Designing a minibinder for a bacterial MarR-family DNA-binding transcriptional regulator

Target sequence: MFVIDFQKEQSAGHMTSRAARLFARVIERKLKLIGMAPGQLPVFYELANGAQLTQKALTVAAAVEQPTMAATLARMERDGLVSRQPDPSDGRSSLFGLTPAALQQSPLIKEAIHVSNREALAGFSAEEEHALLDMLSRIIANLDIKSTTPNPG

Starting binder sequence: PSLQAILAILRKLKRKILALIRQGKEVPDELLDEVQKYVPEFIKQSGKEGDDEARKEFEELVFEILEVLAKQNQ

A model of the two together, with the target as the first chain:
């Protein structure tokens, strides 16, 4: 009988997936304390600069399933965190944006993320944090479809 | 409840949480549940009555609670 050795600690895909799940747990505990339900953070990220996006665009940008995004937006709308208006380019779709109340939550959300990152990266030097973020950015660029960024010159 | 009533509750909760952490004790779920109740309540009420000084104090209270809870796990 052969034992299949996956060597999962040698897999970047496995290790990043596990780190992401553990990060999400730490962040969600802090966000719950300030009244944010799981899954709302990606919507905040995409809409924080005053952007107005369709549900489809939010689903793509947040890399989640469409039924999950629909449920999240419905809850956020009930809680007064997002509002919708008709999409002028397509009368059968709506554009979602953050309400003023949700924008006032931004400092609390930023602090919750900040303390969660300090917890997760305890013992890292500034150089190690920079290197980690750089390597993660390179992974994202390799996996994104036809991602082309001109070299600054 | 008024913004000042909610702030009084949050000040009391912060003091209790800080005292437990200074003693090396765990923060009971009951205290965290109260924070989870009153933080959203403040946000809801602040939409009805504007008070920039109350909002500033609220943010400072919540920031301090978040920071000490994060440090407890280090």
């Amino acid at each position: 009988m052969f034992v299949i050795d996956f060597q999962k600690e040698q897999s970047a895909g496995h290790m990043t997936s596990r780190a992401a799940r553990l990060f999400a747990r730490v962040i969600e505990r802090k966000l719950k304390l300030i009244g944010m339900a799981p899954g709302q953070l990606p919507v905040f990220y995409e809409l924080a600069n005053g952007a107005q996006l369709t549900q489809k665009a939010l689903t793509v940008a947040a890399a989640v399933e469409q039924p999950t995004m629909a449920a999240t937006l419905a809850r956020m709308e009930r809680d007064g965190l997002v509002s919708r208006q008709p999409d002028p380019s397509d009368g059968r779709s709506s554009l979602f944006g953050l309400t003023p109340a949700a924008l006032q939550q931004s400092p609390l959300i930023k602090e919750a993320i900040h303390v969660s990152n300090r917890e997760a990266l305890a013992g890292f030097s500034a150089e190690e944090e920079h290197a980690l973020l750089d390597m993660l950015s390179r992974i994202i660029a390799n996996l994104d479809i036809k991602s082309t960024t001109p070299n600054p010159g | 409840p008024s913004l000042q009533a909610i702030l009084a509750i949050l000040r009391k909760l912060k003091r209790k949480i800080l005292a437990l952490i200074r003693q090396g004790k765990e923060v009971p779920d009951e205290l965290l549940d109260e924070v989870q109740k009153y933080v959203p309540e403040f946000i809801k009420q602040s939409g009805k009555e504007g008070d920039d000084e109350a909002r500033k104090e609220f943010e400072e209270l919540v920031f301090e609670i978040l920071e000490v809870l994060a440090k407890q796990n280090q």

All structures and binding outcomes here are computed predictions, and none has been measured.

1. Does R55Q/F58K gain or lose affinity compared with the starting binder, our first template? It loses a great deal of predicted affinity. In the template, binder R55 rests against target Q104 and binder F58 against target L108, but the new design has no reliable bound structure. Replacing an aromatic ring with a charge beside a leucine is plausibly costly, although the two substitutions cannot be separated here.

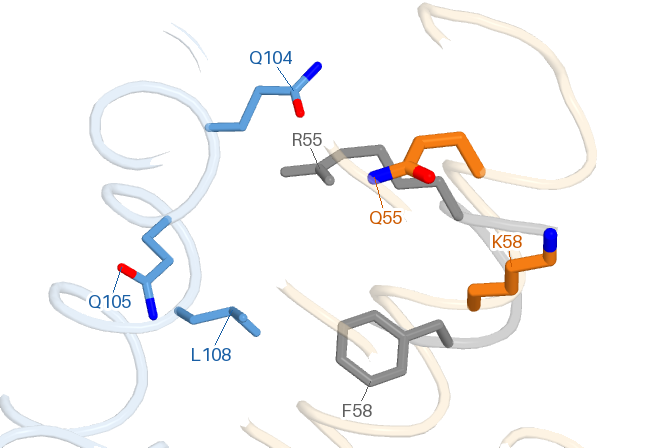
R55Q/F58K near target Q104, Q105 and L108, with old side chains in gray, new ones in orange and target residues in blue. Dashes in these pictures mark polar contacts in a single prediction; the text goes by what most predictions agree on, which may be fewer bonds.

2. Is binding lower or higher after E67K? Lower, in the prediction. Binder E67 lies near the like-charged target E111, so reversing its charge might seem helpful. Yet K67 only grazes target E111, V115 and R118. The lysine may simply exchange one unfavorable neighbor for another, the positive R118.

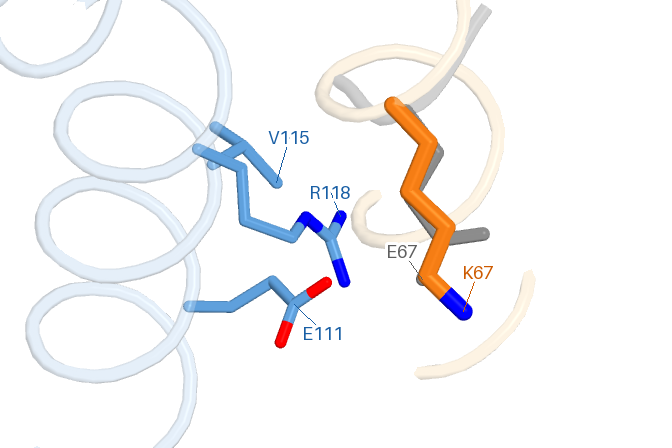
E67K with target E111, V115 and R118.

3. Would V39F/R55N make the binder better? Probably not; it is predicted to be far worse. Binder V39 sits against target I34 and binder R55 against target Q104, and after the change the complex cannot be modelled with confidence. Phenylalanine may be too bulky for the valine's place, or asparagine too short to stand in for arginine.

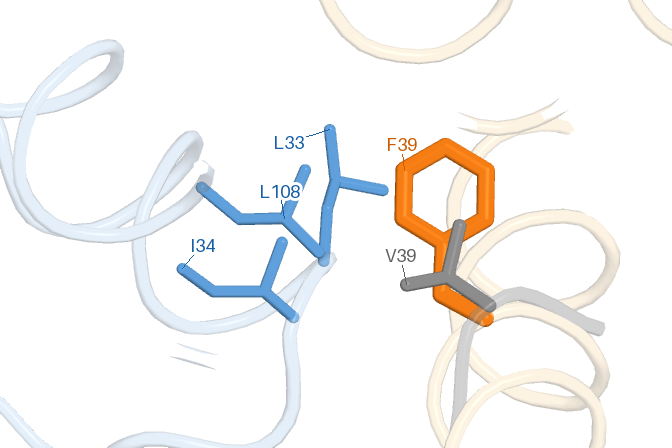
V39F with target L33, I34 and L108.

4. Does A70V disrupt association with the target? Yes, the modelled association is weakened. Binder A70, in helix 3, touches target V115. Valine keeps that contact and reaches target E119, while binder L66 also meets V115. The added contacts do not account for the loss, though a β-branched residue suits a helix less well than alanine and may crowd this spot.

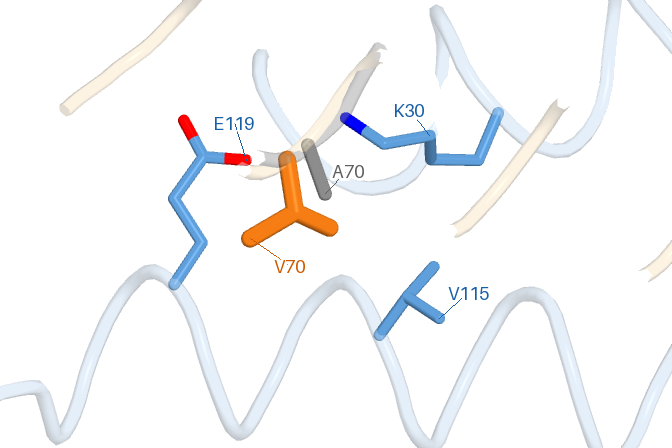
A70V with target K30, V115 and E119.

5. Does F58V/E59M gain or lose affinity? It loses predicted affinity. Binder F58 and E59 lie against target L108 and P107 respectively, and the new design yields no dependable placement on the target. Both designs that remove F58 fare badly, which suggests the ring matters, but each carries a second substitution.

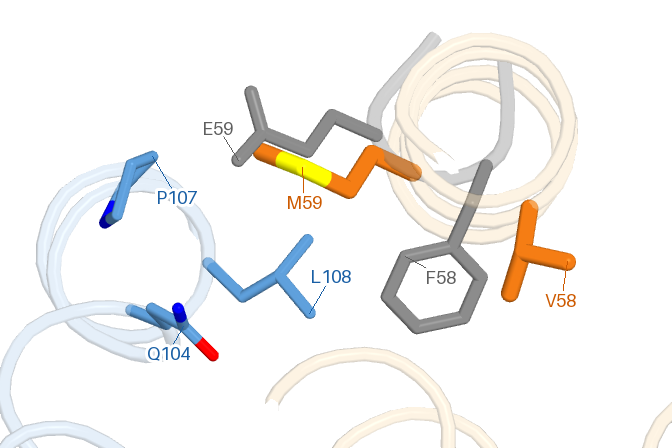
F58V/E59M with target Q104, P107 and L108.

6. Is binding lower or higher after I17V/A19S? It is computed to be lower. Both positions are in binder helix 1 and have no lasting contact with the target, before or after. Binder L66 picks up target L33, which hardly explains a loss. One possibility is that the smaller valine and the less helix-friendly serine unsettle the binder's own fold.

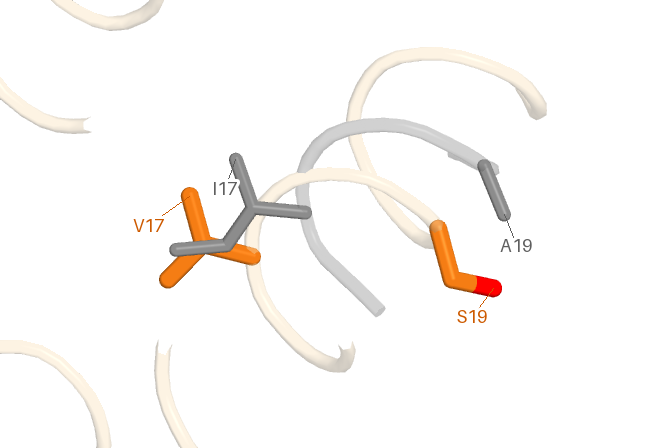
I17V/A19S, with no target residue close enough to be drawn.

7. Would P40Q/L66Y make the binder better? Probably, yes; predicted binding improves, and this design becomes the template. Binder P40 merely brushes target I34 and G35, whereas Q40 hydrogen-bonds to the I34 backbone, something proline has no donor for. Binder Y66 keeps leucine's contacts with target K30, E111 and A112, adds L33, L108 and V115, and hydrogen-bonds to the L108 backbone. Elsewhere, binder Q72 gains a hydrogen bond to target R29 and binder A70 leaves target V115. Both substitutions look useful, and neither can take the credit alone.

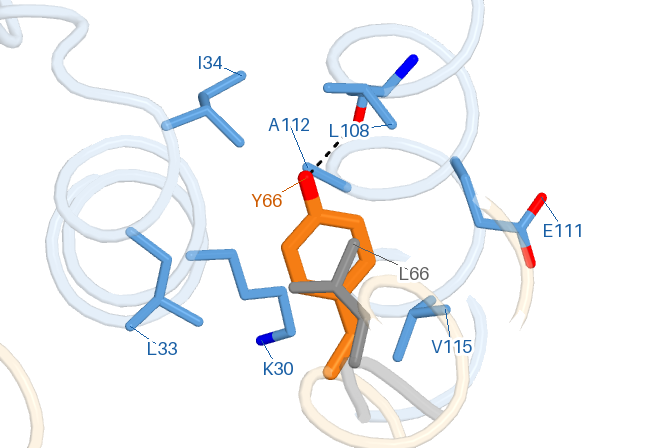
L66Y with target K30, L33, I34, L108, E111, A112 and V115.

8. Does E59V disrupt association? Yes, according to the prediction. In the new template, binder E59 lies across target P107 and L108, but valine reaches only L108. Hydrogen bonds from binder R55 to the target Q104 backbone and from binder N73 to target E119 also disappear. Side-chain length may count for more here than hydrophobicity.

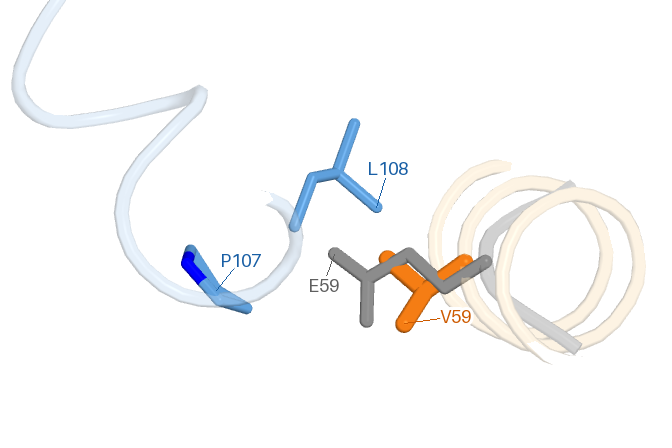
E59V with target P107 and L108.

9. Does R55Q gain or lose affinity? It gains predicted affinity and is carried into the template. Binder R55 hydrogen-bonds to the backbone of target Q104, and the shorter, neutral glutamine also bonds to Q104, perhaps with less flexibility to give up. The gain comes even though binder Y66 and E67 lose touch with target V115. This casts suspicion on F58K in design 1, although the template was different then.

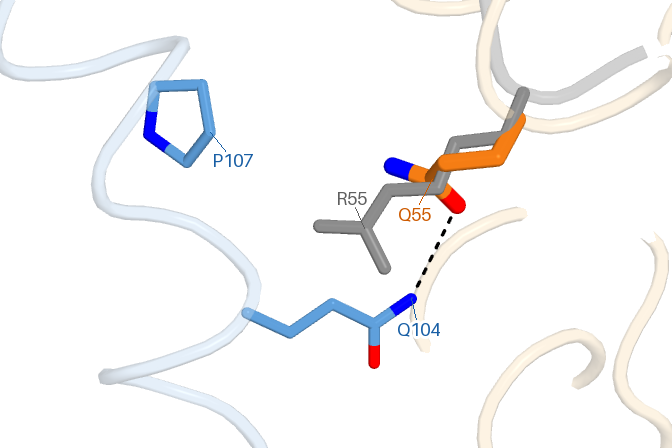
R55Q with target Q104 and P107.

10. Is binding lower or higher after Q36A? Neither; the prediction is essentially the same, and the template stands. Binder Q36, in helix 2, contacts target K32 and L33. Alanine retains only L33, and the bond from binder Q55 to target Q104 also drops out. The outer part of Q36 apparently contributes little.

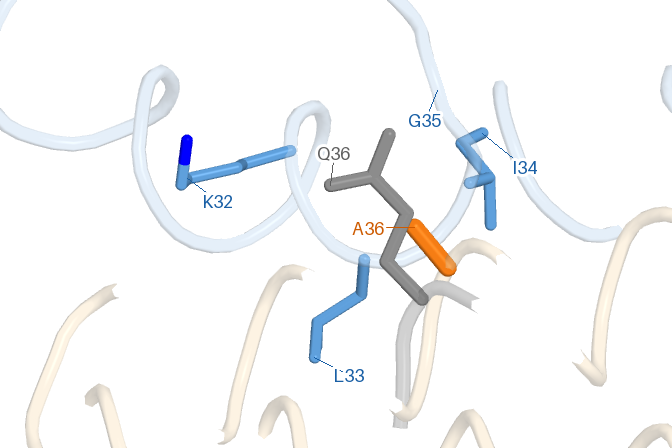
Q36A with target K32, L33, I34 and G35.

11. Would Q72D make the binder better? Probably not; predicted binding looks unchanged, so Q72 stays. Its hydrogen bond to target R29 becomes a salt bridge, and binder N73 also bonds to R29. A charge pair near the end of a helix may barely repay the cost of shedding water.

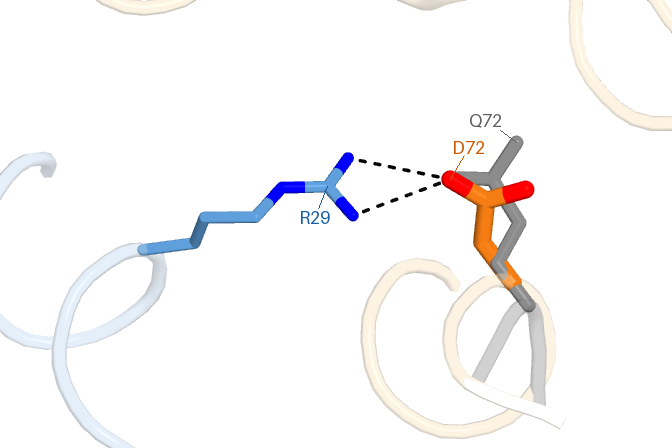
Q72D with target R29.

12. Does D33L disrupt association? No, the modelled association is about the same, and the template is kept. Binder D33 forms a salt bridge with target K32, whereas leucine simply leans on that lysine. Binder D29 takes over the salt bridge, which may be why the substitution is tolerated.

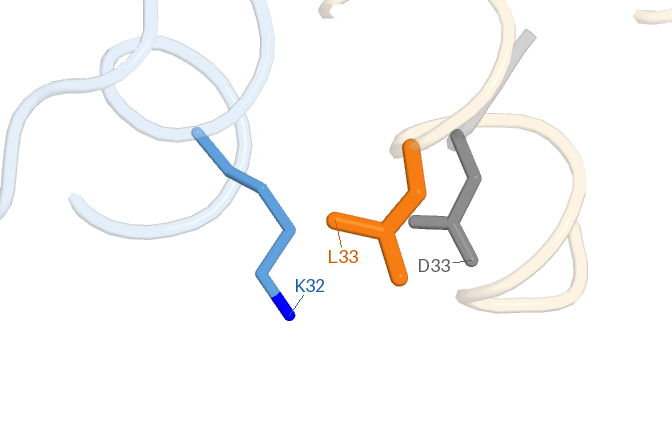
D33L with target K32.

13. Does A70K gain or lose affinity? It loses predicted affinity. Binder A70 now rests on target E119. Lysine adds contact with target V115 but brings its charge close to target R118, and binder Q72 loses its bond to target R29. Repulsion may contribute, but since neutral valine also did worse, a preference for a small residue fits both results.

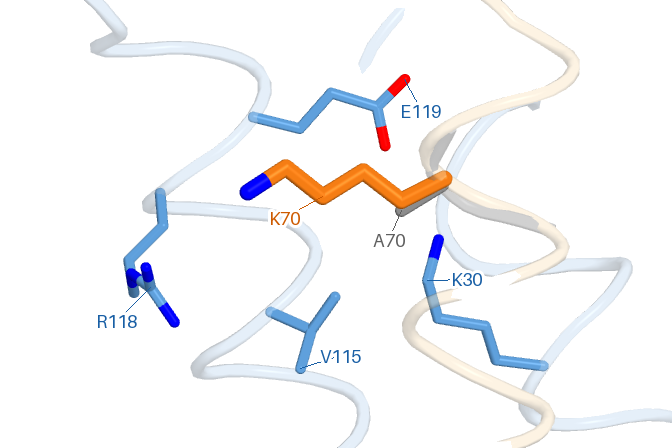
A70K with target K30, V115, R118 and E119.

14. Is binding lower or higher after V27I? Higher, as computed, and this design becomes the template. Binder V27, in a loop, only skims target R29, and isoleucine makes no consistent target contact. Binder Q40 moves its hydrogen bond from the backbone of target I34 to that of K32 and meets G35, while binder I43 settles against I34. Binder L32 and D33 lose their contacts with target L33 and K32 respectively. The benefit seems indirect, perhaps a small repositioning of helix 2.

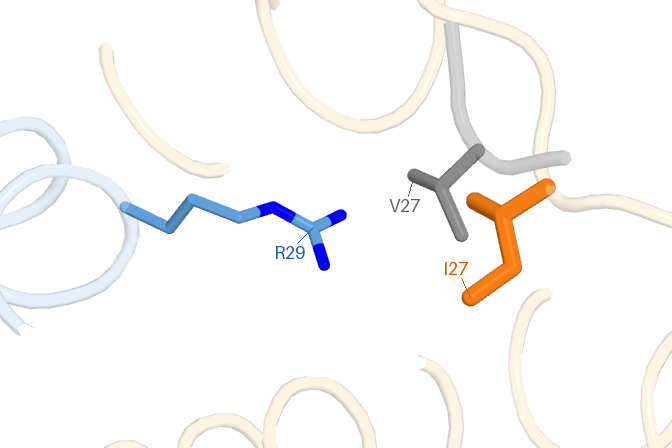
V27I with target R29.

15. Would F63S/Q74S make the binder better? Probably not; the prediction is far worse. Binder F63 covers target P107, L108 and E111, while serine touches only E111, and a new hydrogen bond to it evidently does not compensate. Binder Q74 gives up just a glancing contact with target E119. Losing the ring is the likelier cause, though this design does not isolate it.

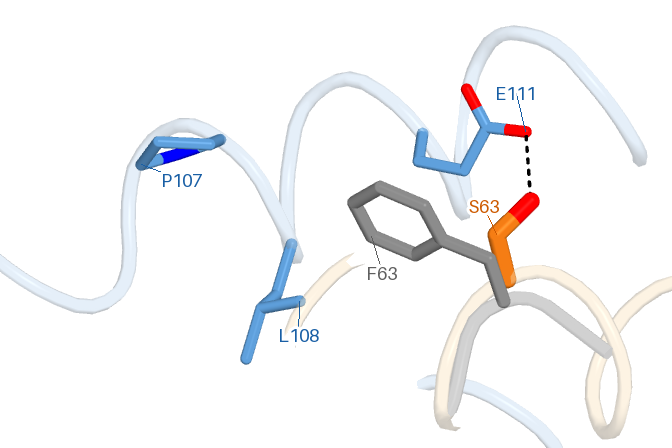
F63S with target P107, L108 and E111.

16. Does V68A disrupt association? No, predicted association is essentially unaffected, and the template stays. Neither residue at binder position 68 makes steady contact with the target. Binder Q40 returns to the target I34 backbone and binder I43 leaves I34 at no evident cost, so that rearrangement may not be what helped in design 14.

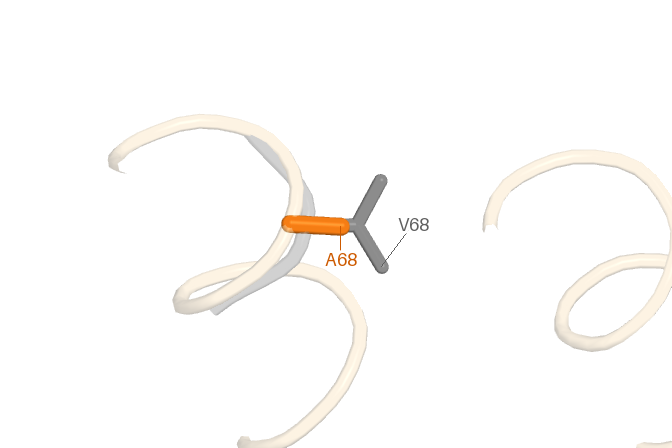
V68A, with no target residue close enough to be drawn.

17. Does D52A gain or lose affinity? Neither; predicted affinity is conserved, and D52 is retained. This position in binder helix 3 does not engage the target as aspartate or alanine, and no other contacts change. Its charge appears dispensable for binding.

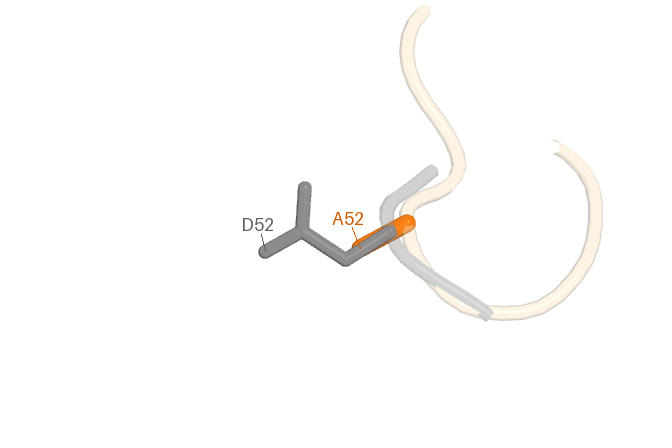
D52A, with no target residue close enough to be drawn.

18. Is binding lower or higher after F63W? It is predicted to be lower. Tryptophan at binder position 63 keeps target E111 but, like serine, loses P107 and L108. Binder I65 newly touches target L33, which does not rescue the design. With both a smaller and a larger residue missing the same contacts, phenylalanine seems to match the shape of this patch.

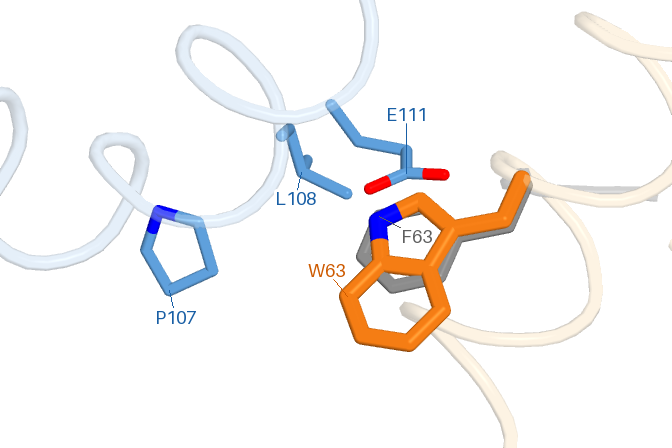
F63W with target P107, L108 and E111.

The best design overall is design 14, which carries V27I/P40Q/R55Q/L66Y. It is predicted to bind far better than the starting binder, and its interface is modelled with confidence.

Final binder sequence: PSLQAILAILRKLKRKILALIRQGKEIPDELLDEVQKYVQEFIKQSGKEGDDEAQKEFEELVFEIYEVLAKQNQ

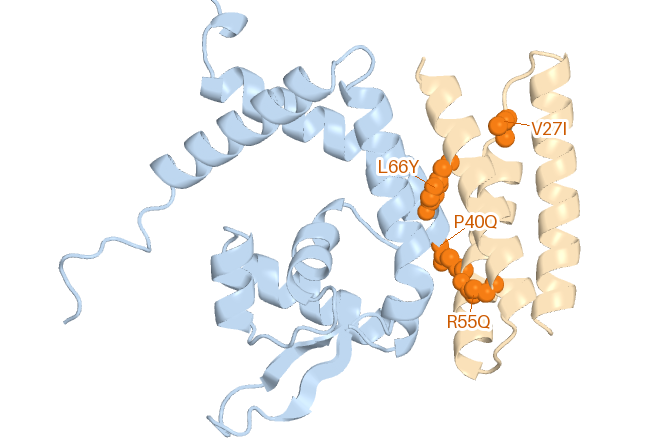
The final complex, with the target in pale blue, the binder in pale orange and side chains that differ from the start as orange spheres.

The predictions favor a largely hydrophobic center on binder helix 3. Binder F58, E59, V62 and F63 gather around target P107 and L108, with phenylalanine favored at 63, probably also at 58, and a long side chain at 59. Tyrosine at binder 66, introduced together with Q40, spans target K30, L33, E111 and A112 and hydrogen-bonds to the L108 backbone. From helix 2, aliphatic V39 and I43 cover target I34.

Around this center, the models favor neutral hydrogen-bonding residues: binder Q40 for the target backbone at K32 or I34, and binder Q55 for target Q104 or, in the final model, Q105. Binder 70 is best left as alanine, and glutamate suits binder 67, where it ends up paired with target R118. Isoleucine at binder 27 appears to help indirectly, while positions 33, 36, 52, 68 and 72 tolerate the substitutions tried. The predictions argue against lysine near target R118, extra bulk at binder 70, replacing either central phenylalanine, and assuming that helix 1 can be changed freely because it lies off the interface.